# Shaping a minibinder for V-type ATP synthase subunit F

The target is V-type ATP synthase subunit F from Euryarchaeota.

Target sequence: MKVAVLAFKRLSLGFLLGGVHEAFICETLDDAKQAMEICLKNSEIGVILVSKPVARMIPEMIREAKTSPRMIPVISIIPDIGDQPEVCGGTA

Starting binder: SEEDLRLAKYAMSINHRAGIDMVKDRLSEDDLREFRSIAEGFIKRLETASEKELARLRRKNGAMIGMILRFAETGDAEEAFREFKRRFEAA

In silico complex, binder last:
């Protein structure tokens, strides 16, 4: 079973370098739609990580997939580069 | 390259935070505290890591990726966390 990432180019590259199995560079709405359709049709993908900007392009697809009776894939929204991850008084 | 190293470090930190977020409501308070401590320790090691250390850090990140997938497959957060700890320590 695999993890796939849908994100802009730089973050997608970072995840591949970090050991994630699949990454899709999604810069347009059509990119994001195609990538999500590929991931939902691939039974080997159990988890889909979607960056916030990409998730904003396809909010209805994500809502439909999350409310589906299918148990997998699990979809999780992640921050993009420059977004604030959950930081409890870290650096600034 | 140096940019590639920074991108990998950032992505691996996100993997750890996302993994904890997926299971946070399914673990005991003690297990969640331990999980966060392991993740914080890993993220701190990333701050000083060189390219020579990337292969080992990638293997340790593989333990988190494996935890995420096992939880997605089984729904058993405690088993997924136990397997994560075993794999993370061995890597």

All structures and binding outcomes here are computed predictions, untested by experiment.

## 1. What do L7D, Y10V, A11I and L69M do together?

Predicted binding is sharply reduced, so the starting design remains the parent, the design that further mutations build on. In its first helix, L7 lies against target R10, Y10 against target L11, D80 and I81, and A11 against target G14 and F15. In its third, L69 meets target M1, K2, V3 and V47.

The variant cannot be placed reliably on the target. Branched isoleucine may crowd the spot where alanine fits, but no single mutation can be blamed.

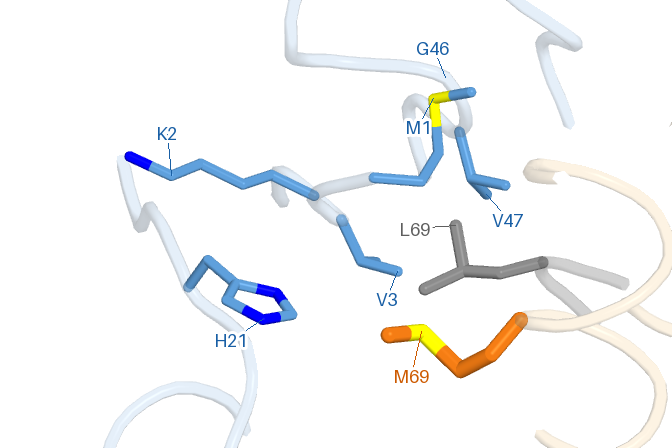
L69M is shown with the old side chain in gray, the new one in orange, and target M1, K2, V3 and V47 in blue. Each close-up shows one of several predicted models, with close polar atoms joined by dashes; some don't hold up in repeat predictions, and the text doesn't count them.

## 2. How does the binder take D4F, Y10M, R17V and R58S?

This variant is far inferior by the score and is dropped. Binder F4 still meets target L17, and position 17 stays at the fringe. Methionine at 10 keeps only target I81, losing the hydrogen bond to the target's D80 backbone, while the short serine at 58 loses arginine's bond to the target's L17 backbone. These losses may together outweigh a new contact between binder M22 and target S76.

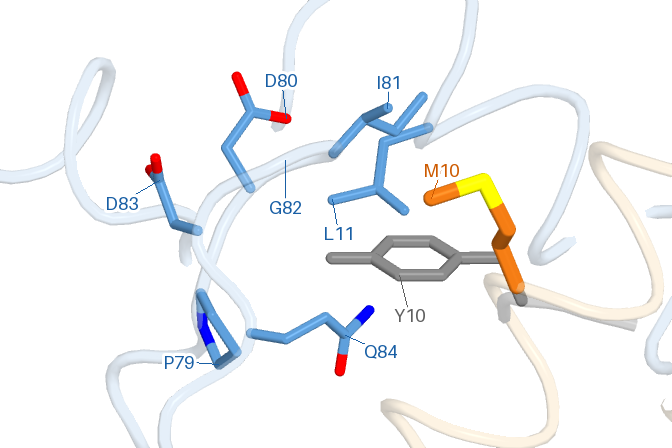
Y10M is shown with target L11, D80 and I81.

## 3. What happens with G62A alone?

It is predicted to weaken binding greatly, and glycine stays. Neither residue at this third-helix position makes steady contact with the target, although binder R58 loses touch with target G19. The added methyl group might disturb the binder's own packing, but the contacts do not explain so large a drop.

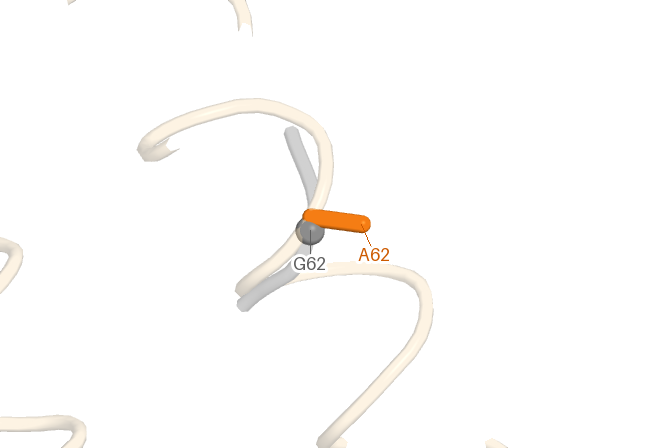
G62A is shown with no target residue close enough to draw.

## 4. What comes of A8E, I14T, I65W and L69F?

Predicted binding falls steeply, and the parent stands. Its A8 rests on target L17, its I14 on target F15, I78 and P79, and its I65 on target G19 and V20. The variant has no dependable bound structure to compare. Two large aromatic rings one helical turn apart, at 65 and 69, could overfill this part of the interface.

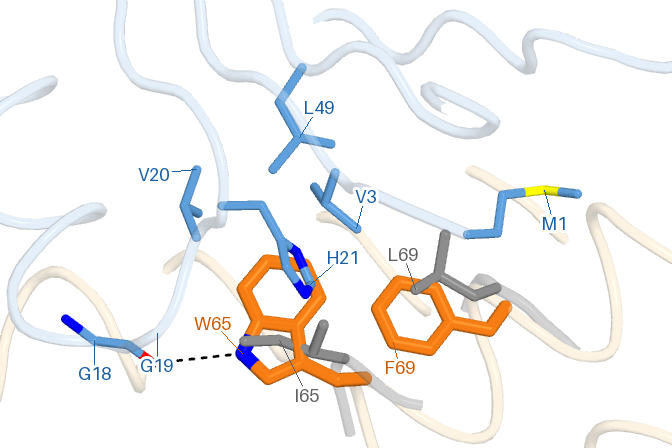
L69F and I65W appear beside target M1, V3, G19 and V20.

## 5. Do I20V, R36E, E51P and L54F make a difference?

Yes, the variant is superior by the score and becomes the parent, with all four carried forward. None of these positions, spread over the three helices, touches the target steadily before or after, and binder R58 loses its contact with target G19. The interface offers no explanation, so any benefit may come through the binder's own fold.

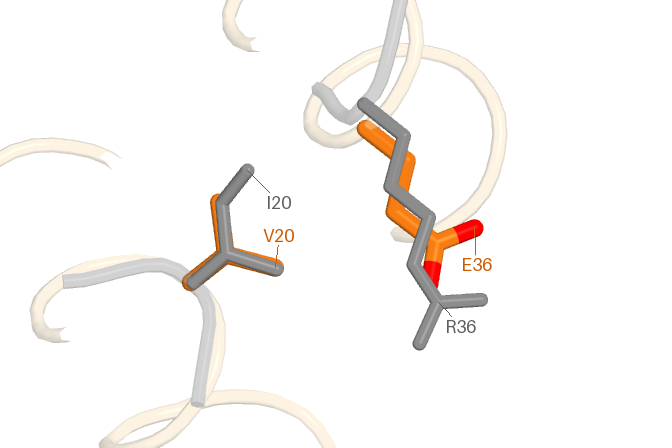
R36E and I20V are shown with no target residue within drawing range.

## 6. What does N15L change?

Predicted binding is improved, and N15L joins the parent. Both asparagine and leucine at this first-helix position lie against target F15, but leucine offers the aromatic ring a hydrocarbon surface in place of a polar amide, probably a better match. Elsewhere, binder M22 picks up target V74 and binder I68 picks up target V3. Binder R58 sits less closely on target L17 but keeps its hydrogen bond.

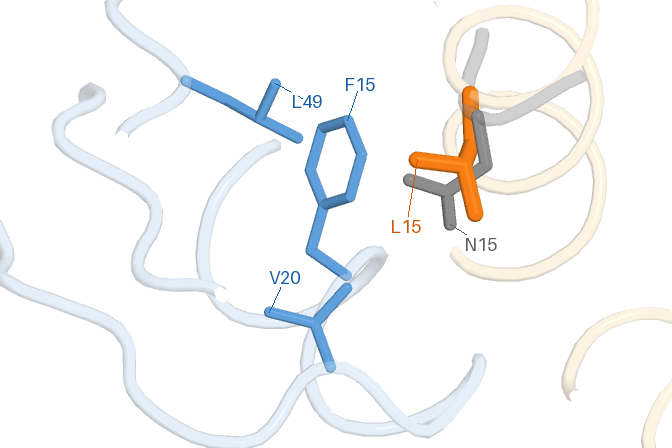
N15L is shown among target F15, V20 and L49.

## 7. How do L15Y, D21E, M22I and L69V fare?

They are predicted to weaken binding markedly and are not kept. Binder Y15 reaches beyond target F15 to V3, V20 and L49, binder I22 adds target S76, and position 21 stays clear. Meanwhile the third helix loses ground: V69 retains only target M1, I65 leaves target G19 and V20, and I68 leaves target V3. The bulky tyrosine may gain its contacts by displacing that helix.

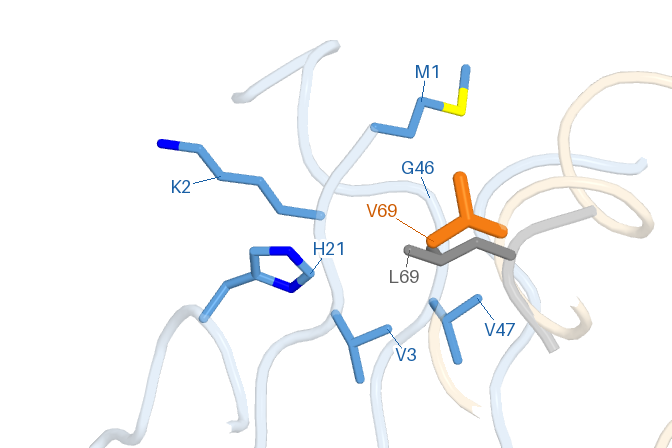
L69V appears with target M1, K2, V3 and V47.

## 8. What is the effect of R58Y?

Predicted binding is essentially unchanged, and the parent keeps arginine. Tyrosine gives up the hydrogen bond to the target's L17 backbone and lies across target G18 and G19, while binder I65 loses target V20. Glycines leave the backbone exposed to a flat ring, which may make up for the missing bond.

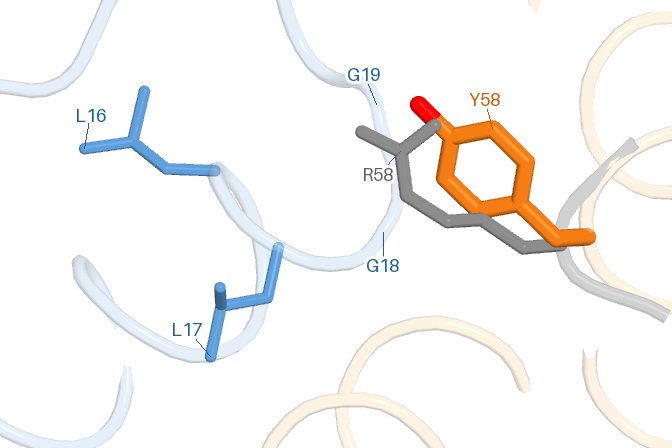
R58Y is shown beside target L17, G18 and G19.

## 9. Where do Y10L, D21N, D25Y and A72G lead?

To a design that is far inferior by the score and is discarded. In the parent, D21 and D25 have no steady partner on the target, Y10 bonds to the target's D80 backbone, and A72 touches target V74. Leucine lacks tyrosine's hydroxyl, and glycine tends to loosen a helix. Either could contribute, but the variant's placement is too uncertain to tell.

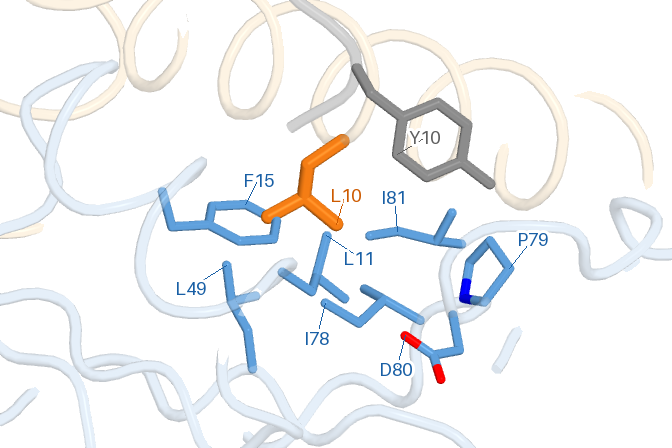
Y10L, with the variant laid onto the parent's pose, is shown near target L11, D80 and I81.

## 10. What about A8K, M12L, R58Q and I65T?

Predicted binding is much reduced, so none is adopted. Binder K8 and L12 keep their respective partners, target L17 and G18, and binder Q58 preserves the backbone hydrogen bond while losing target G18. The smaller, more polar threonine at 65 leaves target G19 and V20 and only grazes V3. Binder L15 also loses target F15, and binder I68 loses target V3, suggesting a general loosening of the hydrophobic patch.

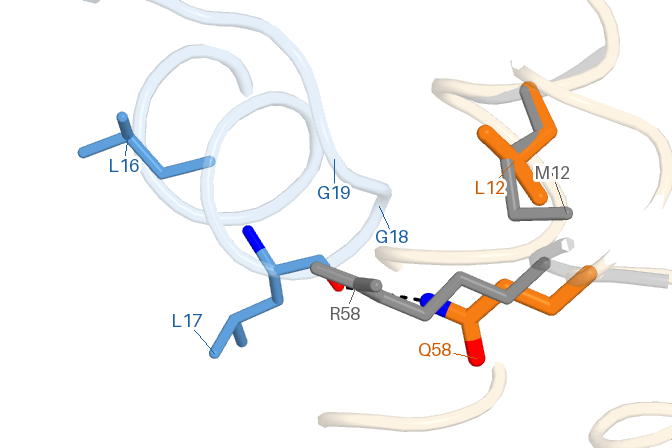
R58Q and M12L are shown around target L17, G18 and G19.

## 11. How do L15F, P51E, G62S and L69G compare with the parent?

The combination is far inferior by the score, and the parent is retained. Phenylalanine at binder position 15 adds target L49, and binder M12 gains target F15, while positions 51 and 62 remain without steady contacts. Glycine at 69 merely brushes target M1, binder I65 loses target G19 and V20, and binder Y10 sits less closely on target D80. As in round 7, a ring at 15 with a smaller residue at 69 may unseat the third helix. G62S is also suspect, given round 3.

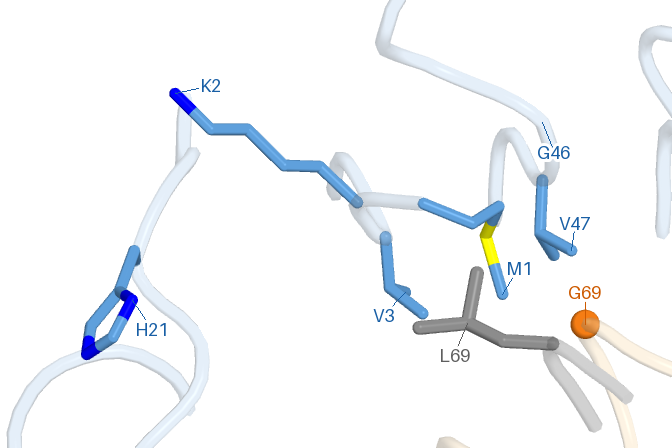
L69G is shown with target M1, K2, V3 and V47.

## 12. Does L7Q matter?

It does: predicted binding is reduced, and leucine stays. Glutamine still lies against target R10, but leucine may better suit the hydrocarbon stem of that arginine. Farther away, binder M22 loses target V74 and binder I68 loses target V3, hinting at a small shift in how the binder sits.

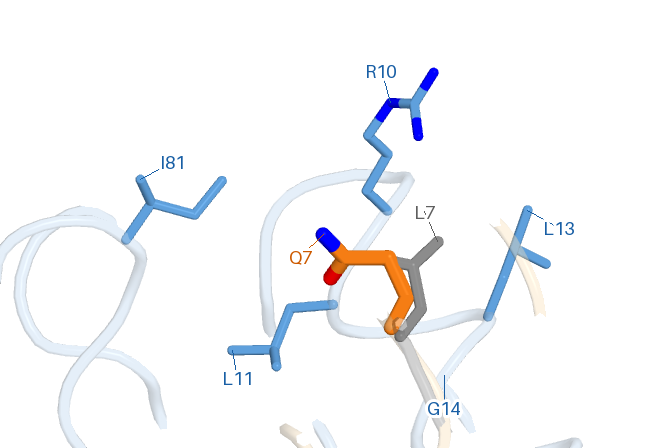
L7Q appears next to target R10, L11 and G14.

## 13. What follows from A72M?

This mutation is predicted to weaken binding substantially and is rejected. Near the end of the third helix, methionine keeps alanine's contact with target V74 and adds V47. However, binder L69 loses that same V47, and binder M22 and I68 lose target V74 and V3 respectively, even as binder R58 settles closer to target L17. The longer side chain seems to act as a wedge where alanine lets its neighbours approach.

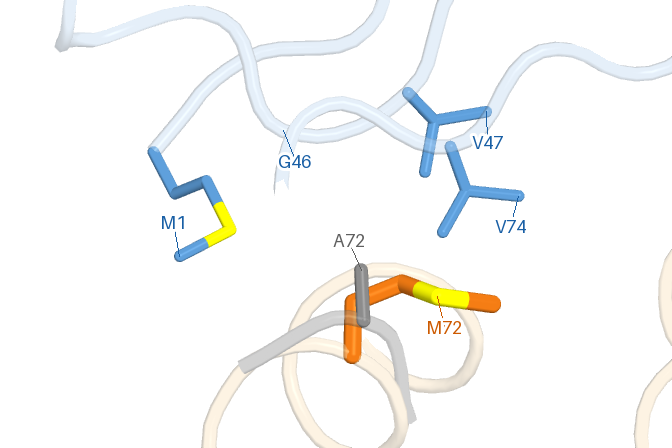
A72M is shown with target M1, G46, V47 and V74.

## 14. What do E3L, M12R, R58T and G75M bring?

They bring a large drop in predicted binding and are set aside. The parent's E3 forms a salt bridge with target R10, its M12 and R58 rest on target G18, and its loop residue G75 skims target M71. No trustworthy complex emerges for the variant. Leucine cannot form the salt bridge, and threonine may be too short for R58's hydrogen bond, but the cause remains open.

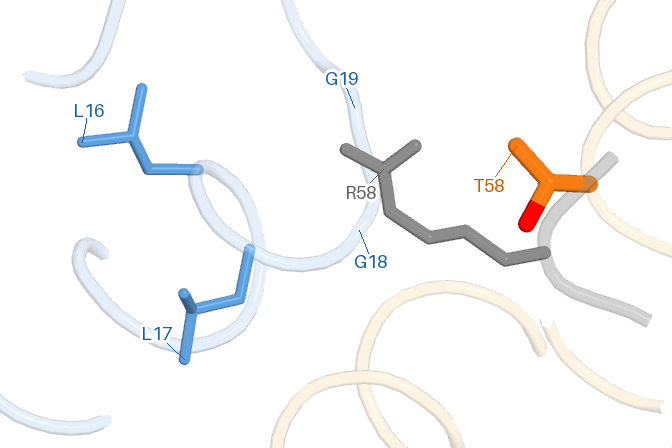
R58T appears beside target L17, G18 and G19.

## 15. How does the design respond to A8Y, D21H, D25Y and A72Y?

Predicted binding is greatly reduced, leaving the parent in place. Binder Y8 adds target G18 and binder Y72 adds target V47, while H21 and Y25 make little or no contact. Binder M12 and R17 also gain target F15 and P85 respectively. Yet the unmutated binder Y10 loses target L11 and D80, hydrogen bond included. Large rings in place of two alanines may tilt the binder, consistent with round 13.

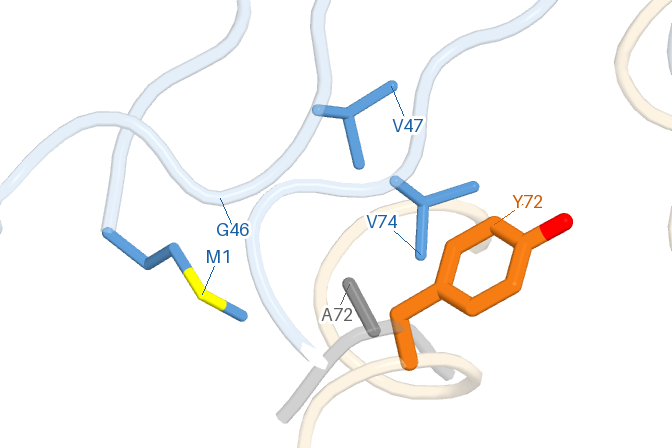
A72Y is shown near target V47 and V74.

## 16. What results from Y10A, A18V, I68F and L69V?

The variant is about level with the parent by the score and is not carried forward. Binder A10 only grazes target I81, and binder V69 keeps just target M1. In exchange, binder V18 settles onto target I78, and binder F68 trades target V3 for L49 while keeping V47. The new hydrophobic contacts may offset the losses. In this combination, at least, neither Y10 nor L69 is indispensable.

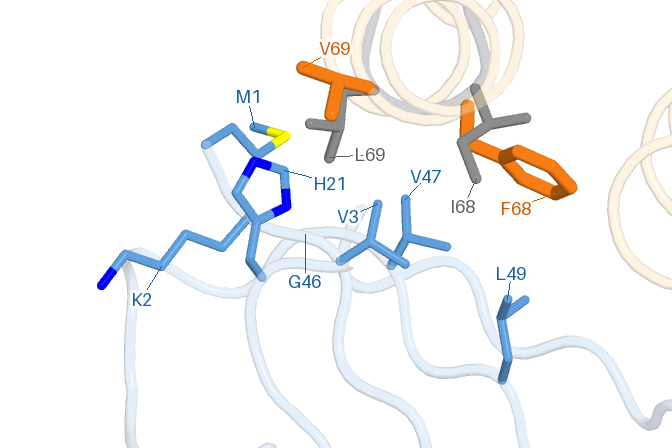
L69V and I68F are shown with target M1, V3, V47 and L49.

## 17. What does I14T do on its own?

Predicted binding stays about the same, and the parent keeps isoleucine. Threonine meets the same target residues, F15, I78 and P79, although binder L15 loses target F15. Both side chains branch close to the backbone, so shape may count for more than polarity here.

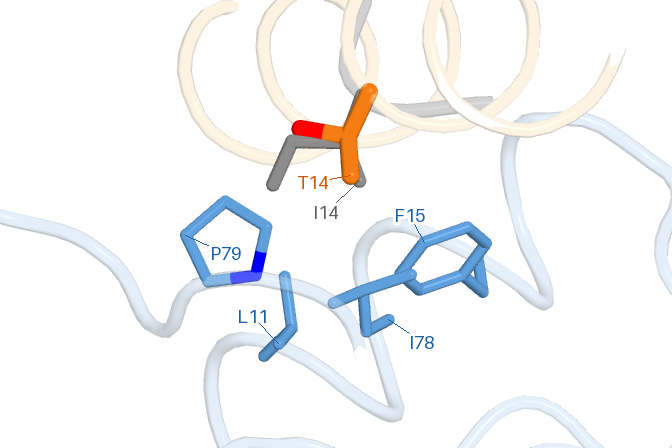
I14T appears among target F15, I78 and P79.

## What this target wants from a binder

The best design comes from round 6. It carries N15L, I20V, R36E, E51P and L54F, is far superior to the start by the score, and has a confidently predicted interface.

Final binder: SEEDLRLAKYAMSILHRAGVDMVKDRLSEDDLREFESIAEGFIKRLETASPKEFARLRRKNGAMIGMILRFAETGDAEEAFREFKRRFEAA

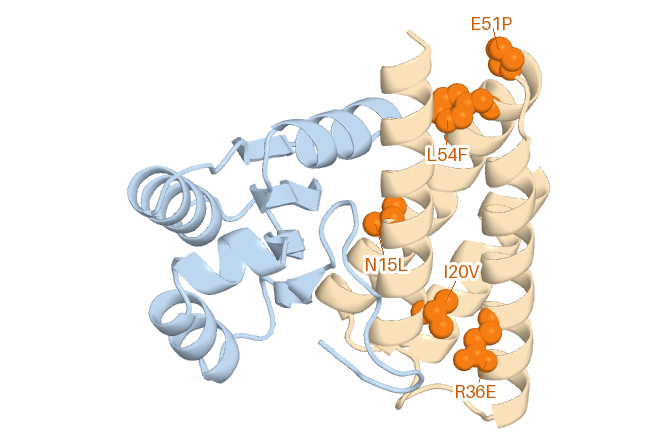
The whole final complex is shown with the target in pale blue, the binder in pale orange, and side chains that differ from the start as orange spheres.

The predictions favor a mostly hydrophobic face built from two binder helices. On the first, they prefer leucine at 15 against target F15 and leucine at 7 against target R10, each supported by a single mutation. Binder position 14 accepts isoleucine or threonine, and binder M12 and M22 cover target G18 and V74. Alanines at 8 and 11 fit close to the target helix, though their replacements appear only in groups. On the third helix, I65, I68 and L69 cover the patch around target V3, V20 and V47, with a small A72 against target V74.

Polar contacts complete the interface: binder E3 pairs with target R10, and binder Y10, R58 and N61 bond to the target backbone at D80, L17 and G18. Some can be traded, since tyrosine serves about as well at 58, and alanine at 10 is tolerated alongside new hydrophobic contacts elsewhere.

The predictions argue against enlarging binder G62 or A72, putting polar amides at 7 or 15, and combining an aromatic ring at 15 with a smaller residue at 69. They favor side chains sized to keep both helices seated on the target.